How does a binder grip a surface that mixes exposed charges with greasy side chains and open stretches of backbone? Charges need partners, hydrophobic groups need cover, and backbone hydrogen bonds need a close approach. The surface here belongs to a DUF5619 domain-containing protein from Desulfobulbaceae, possibly one domain of it, and the binder is a nanobody, numbered sequentially along its chain. All structures and binding changes below are computational predictions, not observations.

Target: MQEIHITVDGIALDFETAKNIALAVAEKEGDEPMLISWNDRARDKHSPSCVKCELHGAPGWEVYGRNHGGRVRISVNKDDYVFIYS

Starting nanobody: QVQLQESGGGLVQAGGSLRLSCAASGRTISTYVMGWFRQAPGKEREFVAAVSRRGRNTYNADSVKGRFTISRDNAKNTVSLQMNSLKPEDTAVYYCAASRYSVIDAGDYKYWGQGTQVTVSS

Folding the sequences together gives this model.
């Protein structure tokens, strides 16, 4: 899975803004990417929200994205937000 | 504001096929990821399939992969779900939904249809 790291300075970043920035980057790297999983560390929220126990010591949203067609992992501000696109 | 209306549900025997349709009004769906979800009695709402804004990519839940095909027609403002090789466990209310970007989590979908019942008998 390709990893992309984005640093955003000079604005108060929220989930919606981070998601839109990540989408623009994902669309550059692929044709019509679809968001498979994500994590918002500050709010302690992730998608899929129903991901249960992870058996491999990795976060459930990351394992889910990797195993369900994730091609690119976009980290915003040192994993403050992570988006996994197909 | 997008309004979504499902149709095409009904009773079918196991191994049979149905095609669900979702008609959208109020706005074009061309800027939305479109999805189908389902909910069986006593169960949580479950993701079924999604299609990208222009239809270039699709994603299916593992439980329906190879059996169900989502498609869209932006000129007609519609989304369809072709369901083949139906099983009794596919019995549920099926919902059409729209999201600007996310695929799998029902909480990321902004607009929802009223649902159409699909019943698969053995």
């Amino acid at each position: 899975m390709q990893e992309i790291h984005i640093t955003v300075d000079g604005i108060a970043l929220d989930f919606e803004t981070a998601k839109n920035i990540a989408l623009a980057v994902a669309e550059k790297e692929g044709d019509e990417p679809m968001l498979i999983s994500w994590n918002d560390r500050a709010r302690d929220k992730h998608s899929p929200s129903c991901v249960k126990c992870e058996l491999h010591g990795a976060p459930g949203w990351e394992v889910y994205g990797r195993n369900h067609g994730g091609r690119v992992r976009i980290s915003v501000n040192k994993d403050d937000y992570v988006f996994i696109y197909s | 504001q997008v309004q979504l209306q499902e149709s095409g549900g009904g009773l079918v025997q196991a191994g049979g096929s149905l095609r669900l349709s979702c008609a959208a009004s109020g706005r074009t769906i061309s800027t939305y990821v479109m999805g189908w979800f389902r909910q069986a009695p006593g169960k949580e709402r479950e993701f079924v399939a999604a299609v990208s804004r222009r239809g270039r990519n699709t994603y299916n839940a593992d439980s329906v992969k190879g059996r169900f095909t989502i498609s869209r027609d932006n000129a007609k403002n519609t989304v369809s779900l072709q369901m083949n090789s139906l099983k009794p466990e596919d019995t549920a209310v099926y919902y059409c939904a729209a999201s600007r970007y996310s695929v799998i989590d029902a909480g990321d979908y902004k607009y929802w249809g009223q649902g159409t019942q699909v019943t698969v008998s053995s």

In the starting model, the binder's CDR2 loop faces target Glu27, Asp31 and Glu32, while CDR3 lies along target Lys19, Leu35 and Pro48. Every substitution is in the binder, and each mutant is compared with the working design, the best so far.

## Mutant 1: Y101S

Problem: What happens when Y101S trades an aromatic ring in CDR3 for a small hydroxyl side chain?

Solution: Computed binding goes up sharply. Tyr101 rests against target Lys19; serine keeps that contact and adds a hydrogen bond to it. CDR2 also adjusts, with binder Asn57 reaching target Met34 and Ser86, so less bulk may let the whole binder settle better. This becomes the working design.

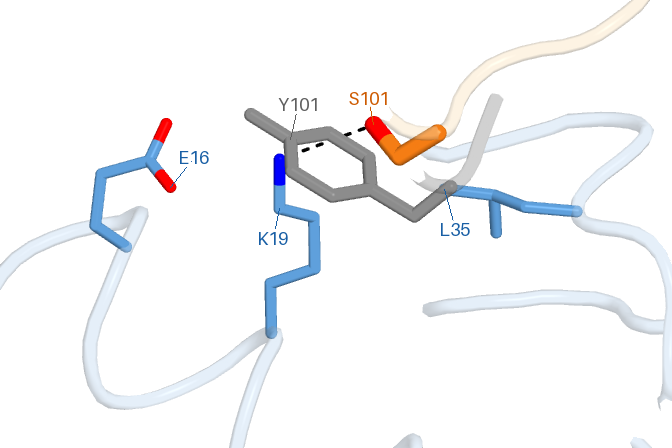
Y101S with target Glu16, Lys19 and Leu35, showing the old side chain in gray, the new in orange and the target's residues in blue. Only one of the repeated predictions is pictured each time, with dashes for its possible hydrogen bonds; the discussion ignores those that don't recur across predictions.

## Mutant 2: T58V

Problem: Does it matter if T58V swaps a CDR2 hydroxyl for a methyl group?

Solution: The mutant ranks far lower. Both residues merely graze target Met34, so their own contacts do not explain it. Next door, binder Asn57 loses its hold on target Glu32 and Ser86, and Tyr59 leaves Met34, suggesting an indirect effect on the loop.

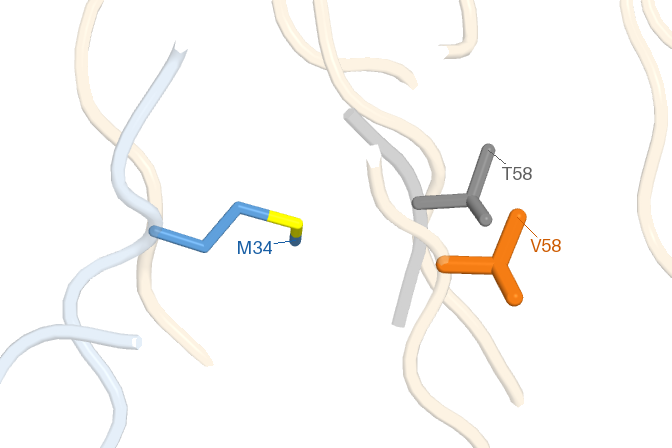
T58V beside target Met34.

## Mutant 3: Y59I/V103A

Problem: How does Y59I/V103A fare, with smaller side chains in both CDR2 and CDR3?

Solution: The modelled interaction gets stronger. Ile59 keeps tyrosine's contacts with target Met34, Ile36 and His68, but not its contact with Ser86 or its hydrogen bond to the His68 backbone. Ala103 retains Met34 and the backbone hydrogen bond to target Leu35.

The binder shifts, bringing its Val33 against Met34 and forming salt bridges from Arg53 to target Glu27 and Arg54 to target Asp31. Neither substitution can be credited alone, and both are carried forward.

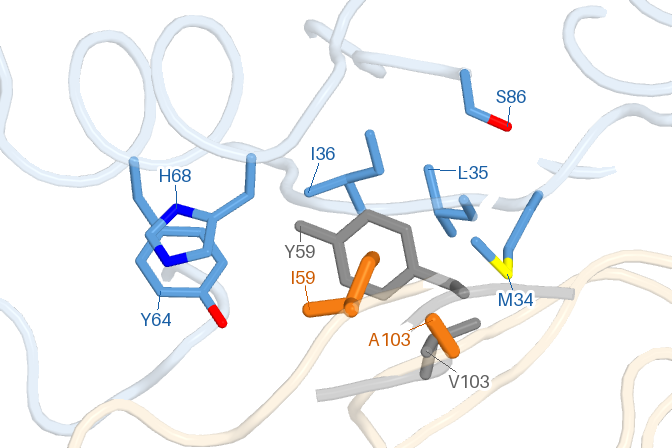
Y59I/V103A among target Met34, Leu35, Ile36, Tyr64, His68 and Ser86.

## Mutant 4: D108I

Problem: What follows when D108I makes an acidic CDR3 position hydrophobic?

Solution: This is predicted to diminish binding. Asp108 forms a salt bridge with target Lys19, whereas isoleucine lies against Lys19 and Phe15. The added hydrophobic contact apparently does not repay the lost charge pair.

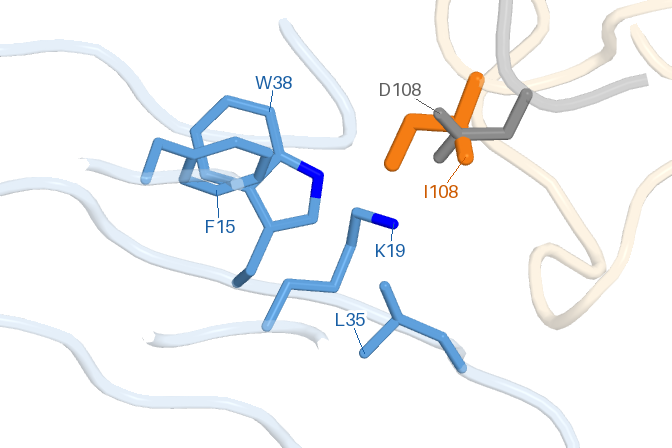
D108I with target Phe15, Lys19, Leu35 and Trp38.

## Mutant 5: V51D/D105L

Problem: What does V51D/D105L do by adding a carboxylate to CDR2 and removing one from CDR3?

Solution: Computed binding goes down steeply. Asp105 hydrogen-bonds to target Trp38 and Ser47, which leucine's side chain cannot do; it only brushes Ser47 and Pro48. Position 51 hardly reaches target Met34 either way. The binder moves, and the salt bridges from its Arg53 to Glu27 and Arg54 to Asp31 break. Either substitution could be responsible.

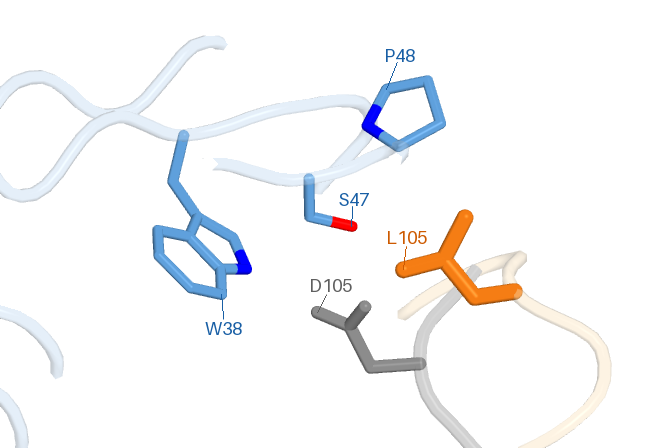
D105L near target Trp38, Ser47 and Pro48.

## Mutant 6: R54S

Problem: What is the effect of R54S, which replaces a long, positive CDR2 side chain with a short, neutral one?

Solution: The mutant ranks lower. Serine hydrogen-bonds to target Glu32, but gives up arginine's packing against it and the salt bridge to Asp31. Binder Gly55 and Arg56 also lose their backbone hydrogen bonds to Glu32, so the cost may be spread around the turn.

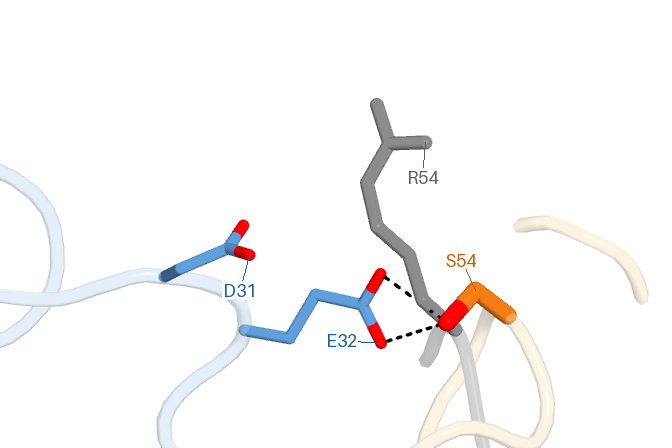
R54S with target Asp31 and Glu32.

## Mutant 7: R100Y

Problem: How does the binder respond when R100Y puts an aromatic ring early in CDR3?

Solution: The modelled interaction gets weaker. Arg100 only skims target Leu23, and tyrosine finds no lasting partner. These contacts explain little, though losing a positive charge near a largely acidic site could matter.

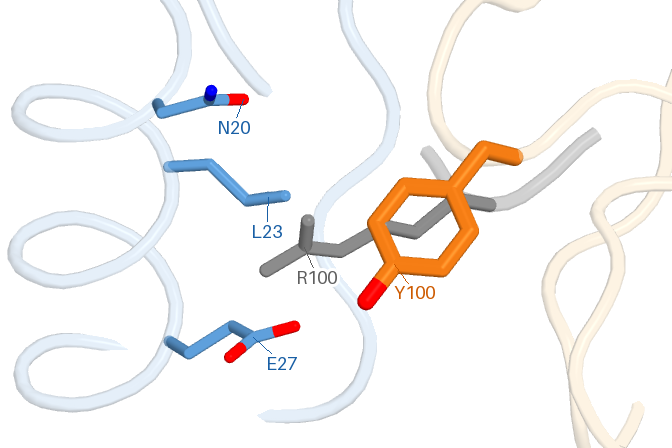
R100Y near target Asn20, Leu23 and Glu27.

## Mutant 8: R53H/G55F

Problem: What comes of R53H/G55F, which places two rings in the CDR2 turn?

Solution: It ranks much lower. His53 leans on target Glu32 in place of arginine's salt bridge to Glu27. Phe55 loses glycine's backbone hydrogen bond to Glu32 and gains no stable contact. Glycine allows backbone shapes that other residues resist, so the turn may be strained, but the two effects cannot be separated.

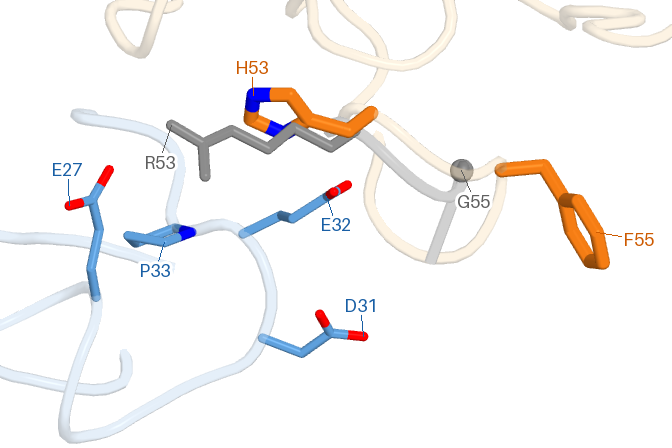
R53H/G55F with target Glu27, Asp31, Glu32 and Pro33.

## Mutant 9: S101W/D105Q

Problem: Where does S101W/D105Q lead, with an indole and an amide in CDR3?

Solution: The pair is predicted to diminish binding greatly. In the working design, Ser101 now touches target Leu23 and makes a backbone hydrogen bond with Leu35. Tryptophan keeps both and reaches Lys19, but binder Asp108 loses its salt bridge to that lysine. Gln105 bonds to target Ser47 but no longer to Trp38. Crowding and lost polar contacts may both contribute.

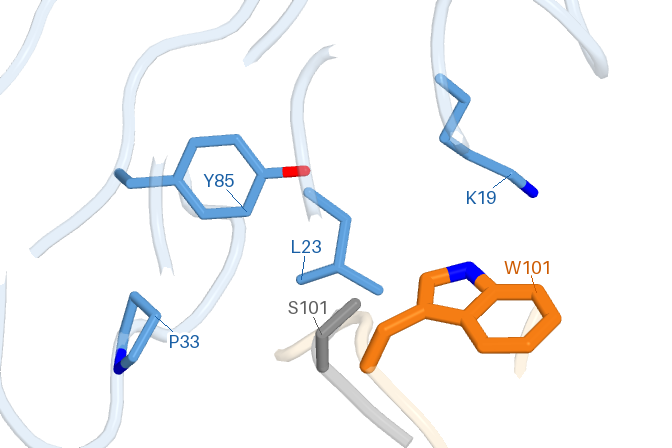
S101W with target Lys19, Leu23, Pro33 and Tyr85.

## Mutant 10: I59L

Problem: Does I59L, which only moves a branch along a CDR2 side chain, make a difference?

Solution: It is predicted to boost binding. Leucine stays against target Ile36 and His68 and lets go of Met34. No new contact accounts for the gain, so its shape may simply fit more comfortably. Leu59 joins the working design.

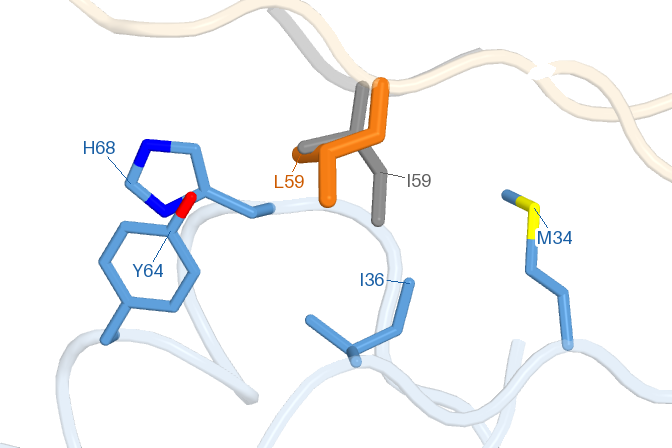
I59L among target Met34, Ile36, Tyr64 and His68.

## Mutant 11: S101Y

Problem: With positions 59 and 103 now changed, what does S101Y do by restoring the original tyrosine?

Solution: The modelled interaction gets much weaker. Tyrosine touches target Lys19 as well as Leu23, but serine's backbone hydrogen bond with Leu35 is lost. Here the ring seems to keep CDR3 from lying close to the target strand.

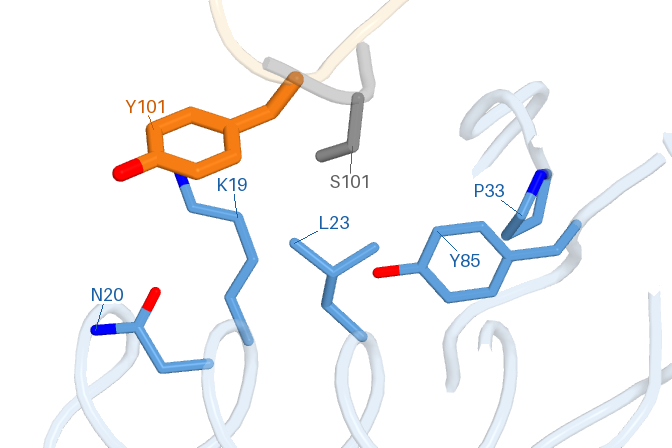
S101Y with target Lys19, Asn20, Leu23, Pro33 and Tyr85.

## Mutant 12: R54S/L59Y

Problem: How does R54S/L59Y fare, shrinking one CDR2 side chain and enlarging another?

Solution: Computed binding goes down a long way. Ser54 again lacks the salt bridge to target Asp31, and its neighbours lose backbone bonds to Glu32. Tyr59 meets target Ile36 and His68, as leucine does. The drop exceeds that of R54S alone in the previous working design, hinting that tyrosine adds a cost.

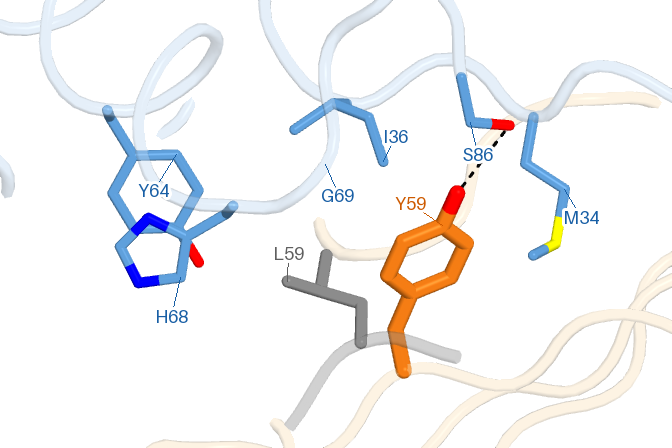
L59Y among target Met34, Ile36, Tyr64, His68, Gly69 and Ser86.

## Mutant 13: S101I

Problem: What if S101I supplies a branched aliphatic side chain at this CDR3 position?

Solution: The mutant ranks far lower. The binder shifts, and Ile101 lies against target Phe15 and Trp38, abandoning Leu23 and the backbone bond with Leu35. Tyrosine, tryptophan and isoleucine all appear in poorer designs, which suggests that this position favors a small residue.

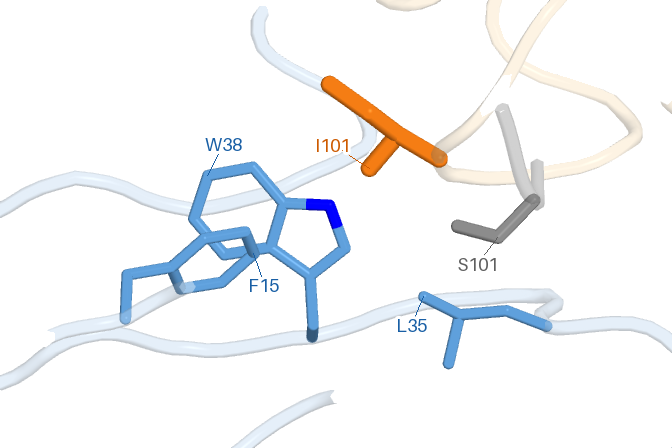
S101I with target Phe15, Leu35 and Trp38, the old binder laid onto the new pose.

## Mutant 14: R54H

Problem: What does R54H do by putting an imidazole in the CDR2 turn?

Solution: Computed binding is essentially unchanged, and the working design keeps arginine. Histidine loses the salt bridge to target Asp31, yet still lies against Glu32 and keeps the backbone bond to it. The bridge therefore looks dispensable when the turn stays in place.

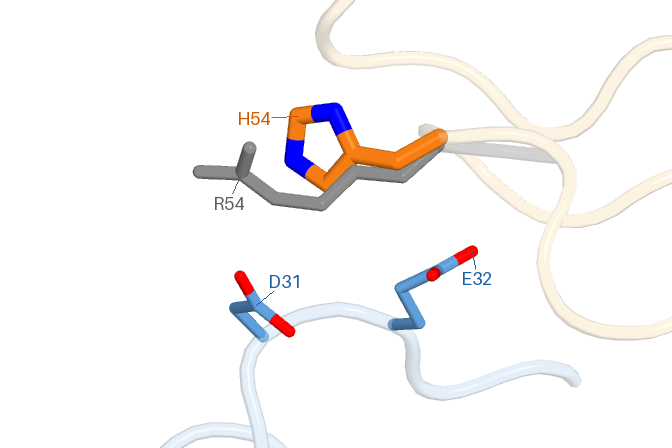
R54H with target Asp31 and Glu32.

## Mutant 15: N57S

Problem: What changes when N57S shortens a polar CDR2 side chain?

Solution: The mutant ranks about level, so asparagine stays. Asn57 rests on target Ser86, while serine makes only glancing contact with Glu32, Met34 and Ser86. The asparagine's contact seems to contribute little.

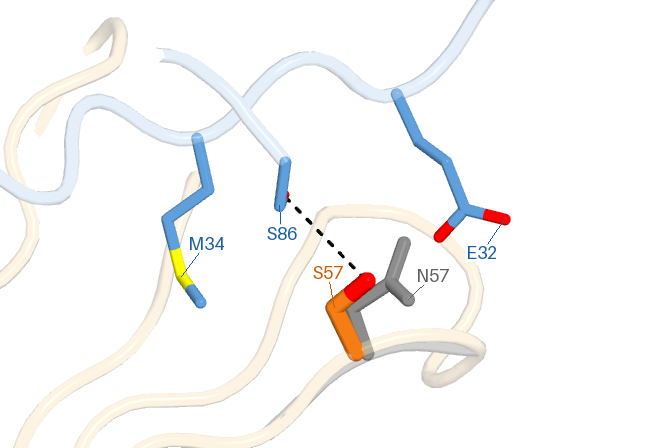
N57S near target Glu32, Met34 and Ser86.

## Mutant 16: R54S

Problem: How does R54S behave on its own with Leu59 present?

Solution: The modelled interaction gets weaker. Serine hydrogen-bonds to target Glu32 but no longer packs against it or pairs with Asp31, and binder Gly55 and Arg56 lose their backbone bonds to Glu32. Histidine preserves those bonds, so enough bulk to support the turn probably matters more than charge.

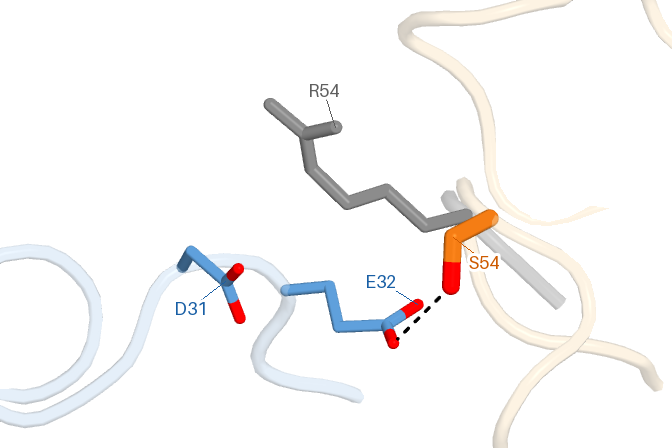
R54S beside target Asp31 and Glu32.

## Mutant 17: A50D

Problem: What results when A50D introduces a carboxylate at the base of CDR2?

Solution: It is predicted to diminish binding severely. Ala50 sits just within reach of target Met34, and aspartate presses against it. Binder Val33 loses Met34, and Gly55 loses its bond to target Glu32. A charge stripped of water beside a hydrophobic side chain is a likely penalty.

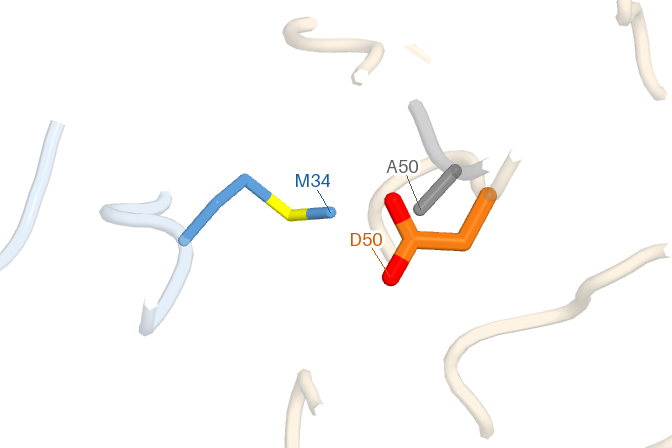
A50D beside target Met34.

## Mutant 18: D105T

Problem: What happens when D105T exchanges a CDR3 carboxylate for a hydroxyl?

Solution: Computed binding goes down. Threonine hydrogen-bonds to target Trp38 and Ser47, just as aspartate does, so the partners alone do not explain it. A charged acceptor may make better bonds, which would also fit the mutants carrying leucine or glutamine here.

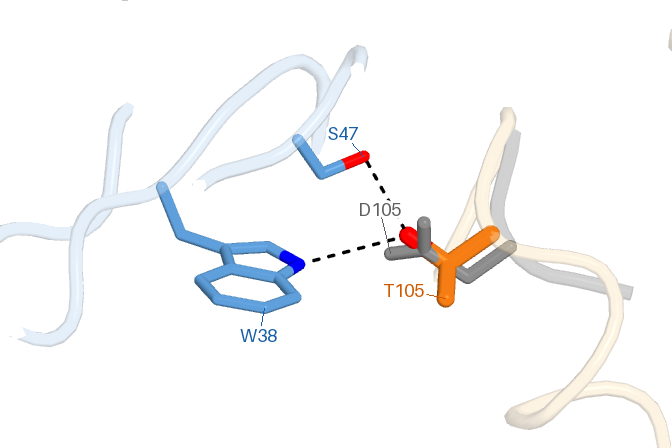
D105T with target Trp38 and Ser47.

## What this target wants

The best design overall is mutant 10, which carries Y59L/Y101S/V103A and ranks far higher than the start.

Final nanobody: QVQLQESGGGLVQAGGSLRLSCAASGRTISTYVMGWFRQAPGKEREFVAAVSRRGRNTLNADSVKGRFTISRDNAKNTVSLQMNSLKPEDTAVYYCAASRSSAIDAGDYKYWGQGTQVTVSS

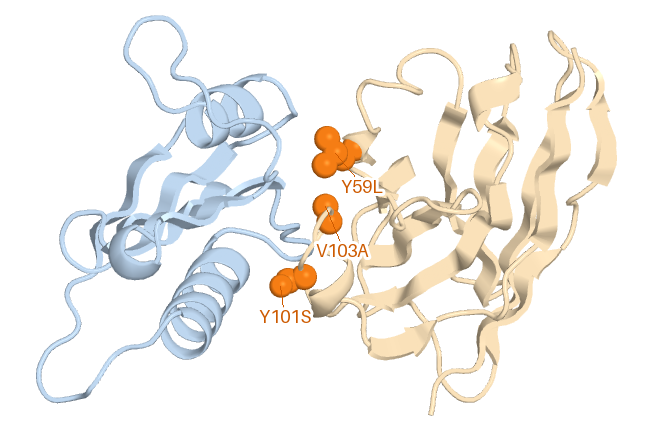
The whole final complex, with the target in pale blue, the binder in pale orange and side chains that differ from the start as orange spheres.

The predictions favor a CDR3 that lies close to the target strand, with small residues, Ser101 and Ala103, making backbone hydrogen bonds to Leu35. The evidence is strong for serine, while alanine is never tested alone. Binder Ile104 covers target Pro48 and Tyr64, and carboxylates are preferred at 105, for Trp38 and Ser47, and at 108, for Lys19.

In CDR2, they favor a turn that holds target Glu32 through backbone hydrogen bonds, with Arg53 and Arg56 meeting the acidic patch, Gly55 retained, and arginine or histidine at 54. Leucine suits position 59 against target Ile36 and His68, and position 57 accepts asparagine or serine. Thr58 and Arg100 are worth keeping despite their slight contacts.

The changes to avoid, on these predictions, are bulk at 101, serine at 54, a charge at 50 beside target Met34, and neutral replacements for the CDR3 aspartates at 105 and 108.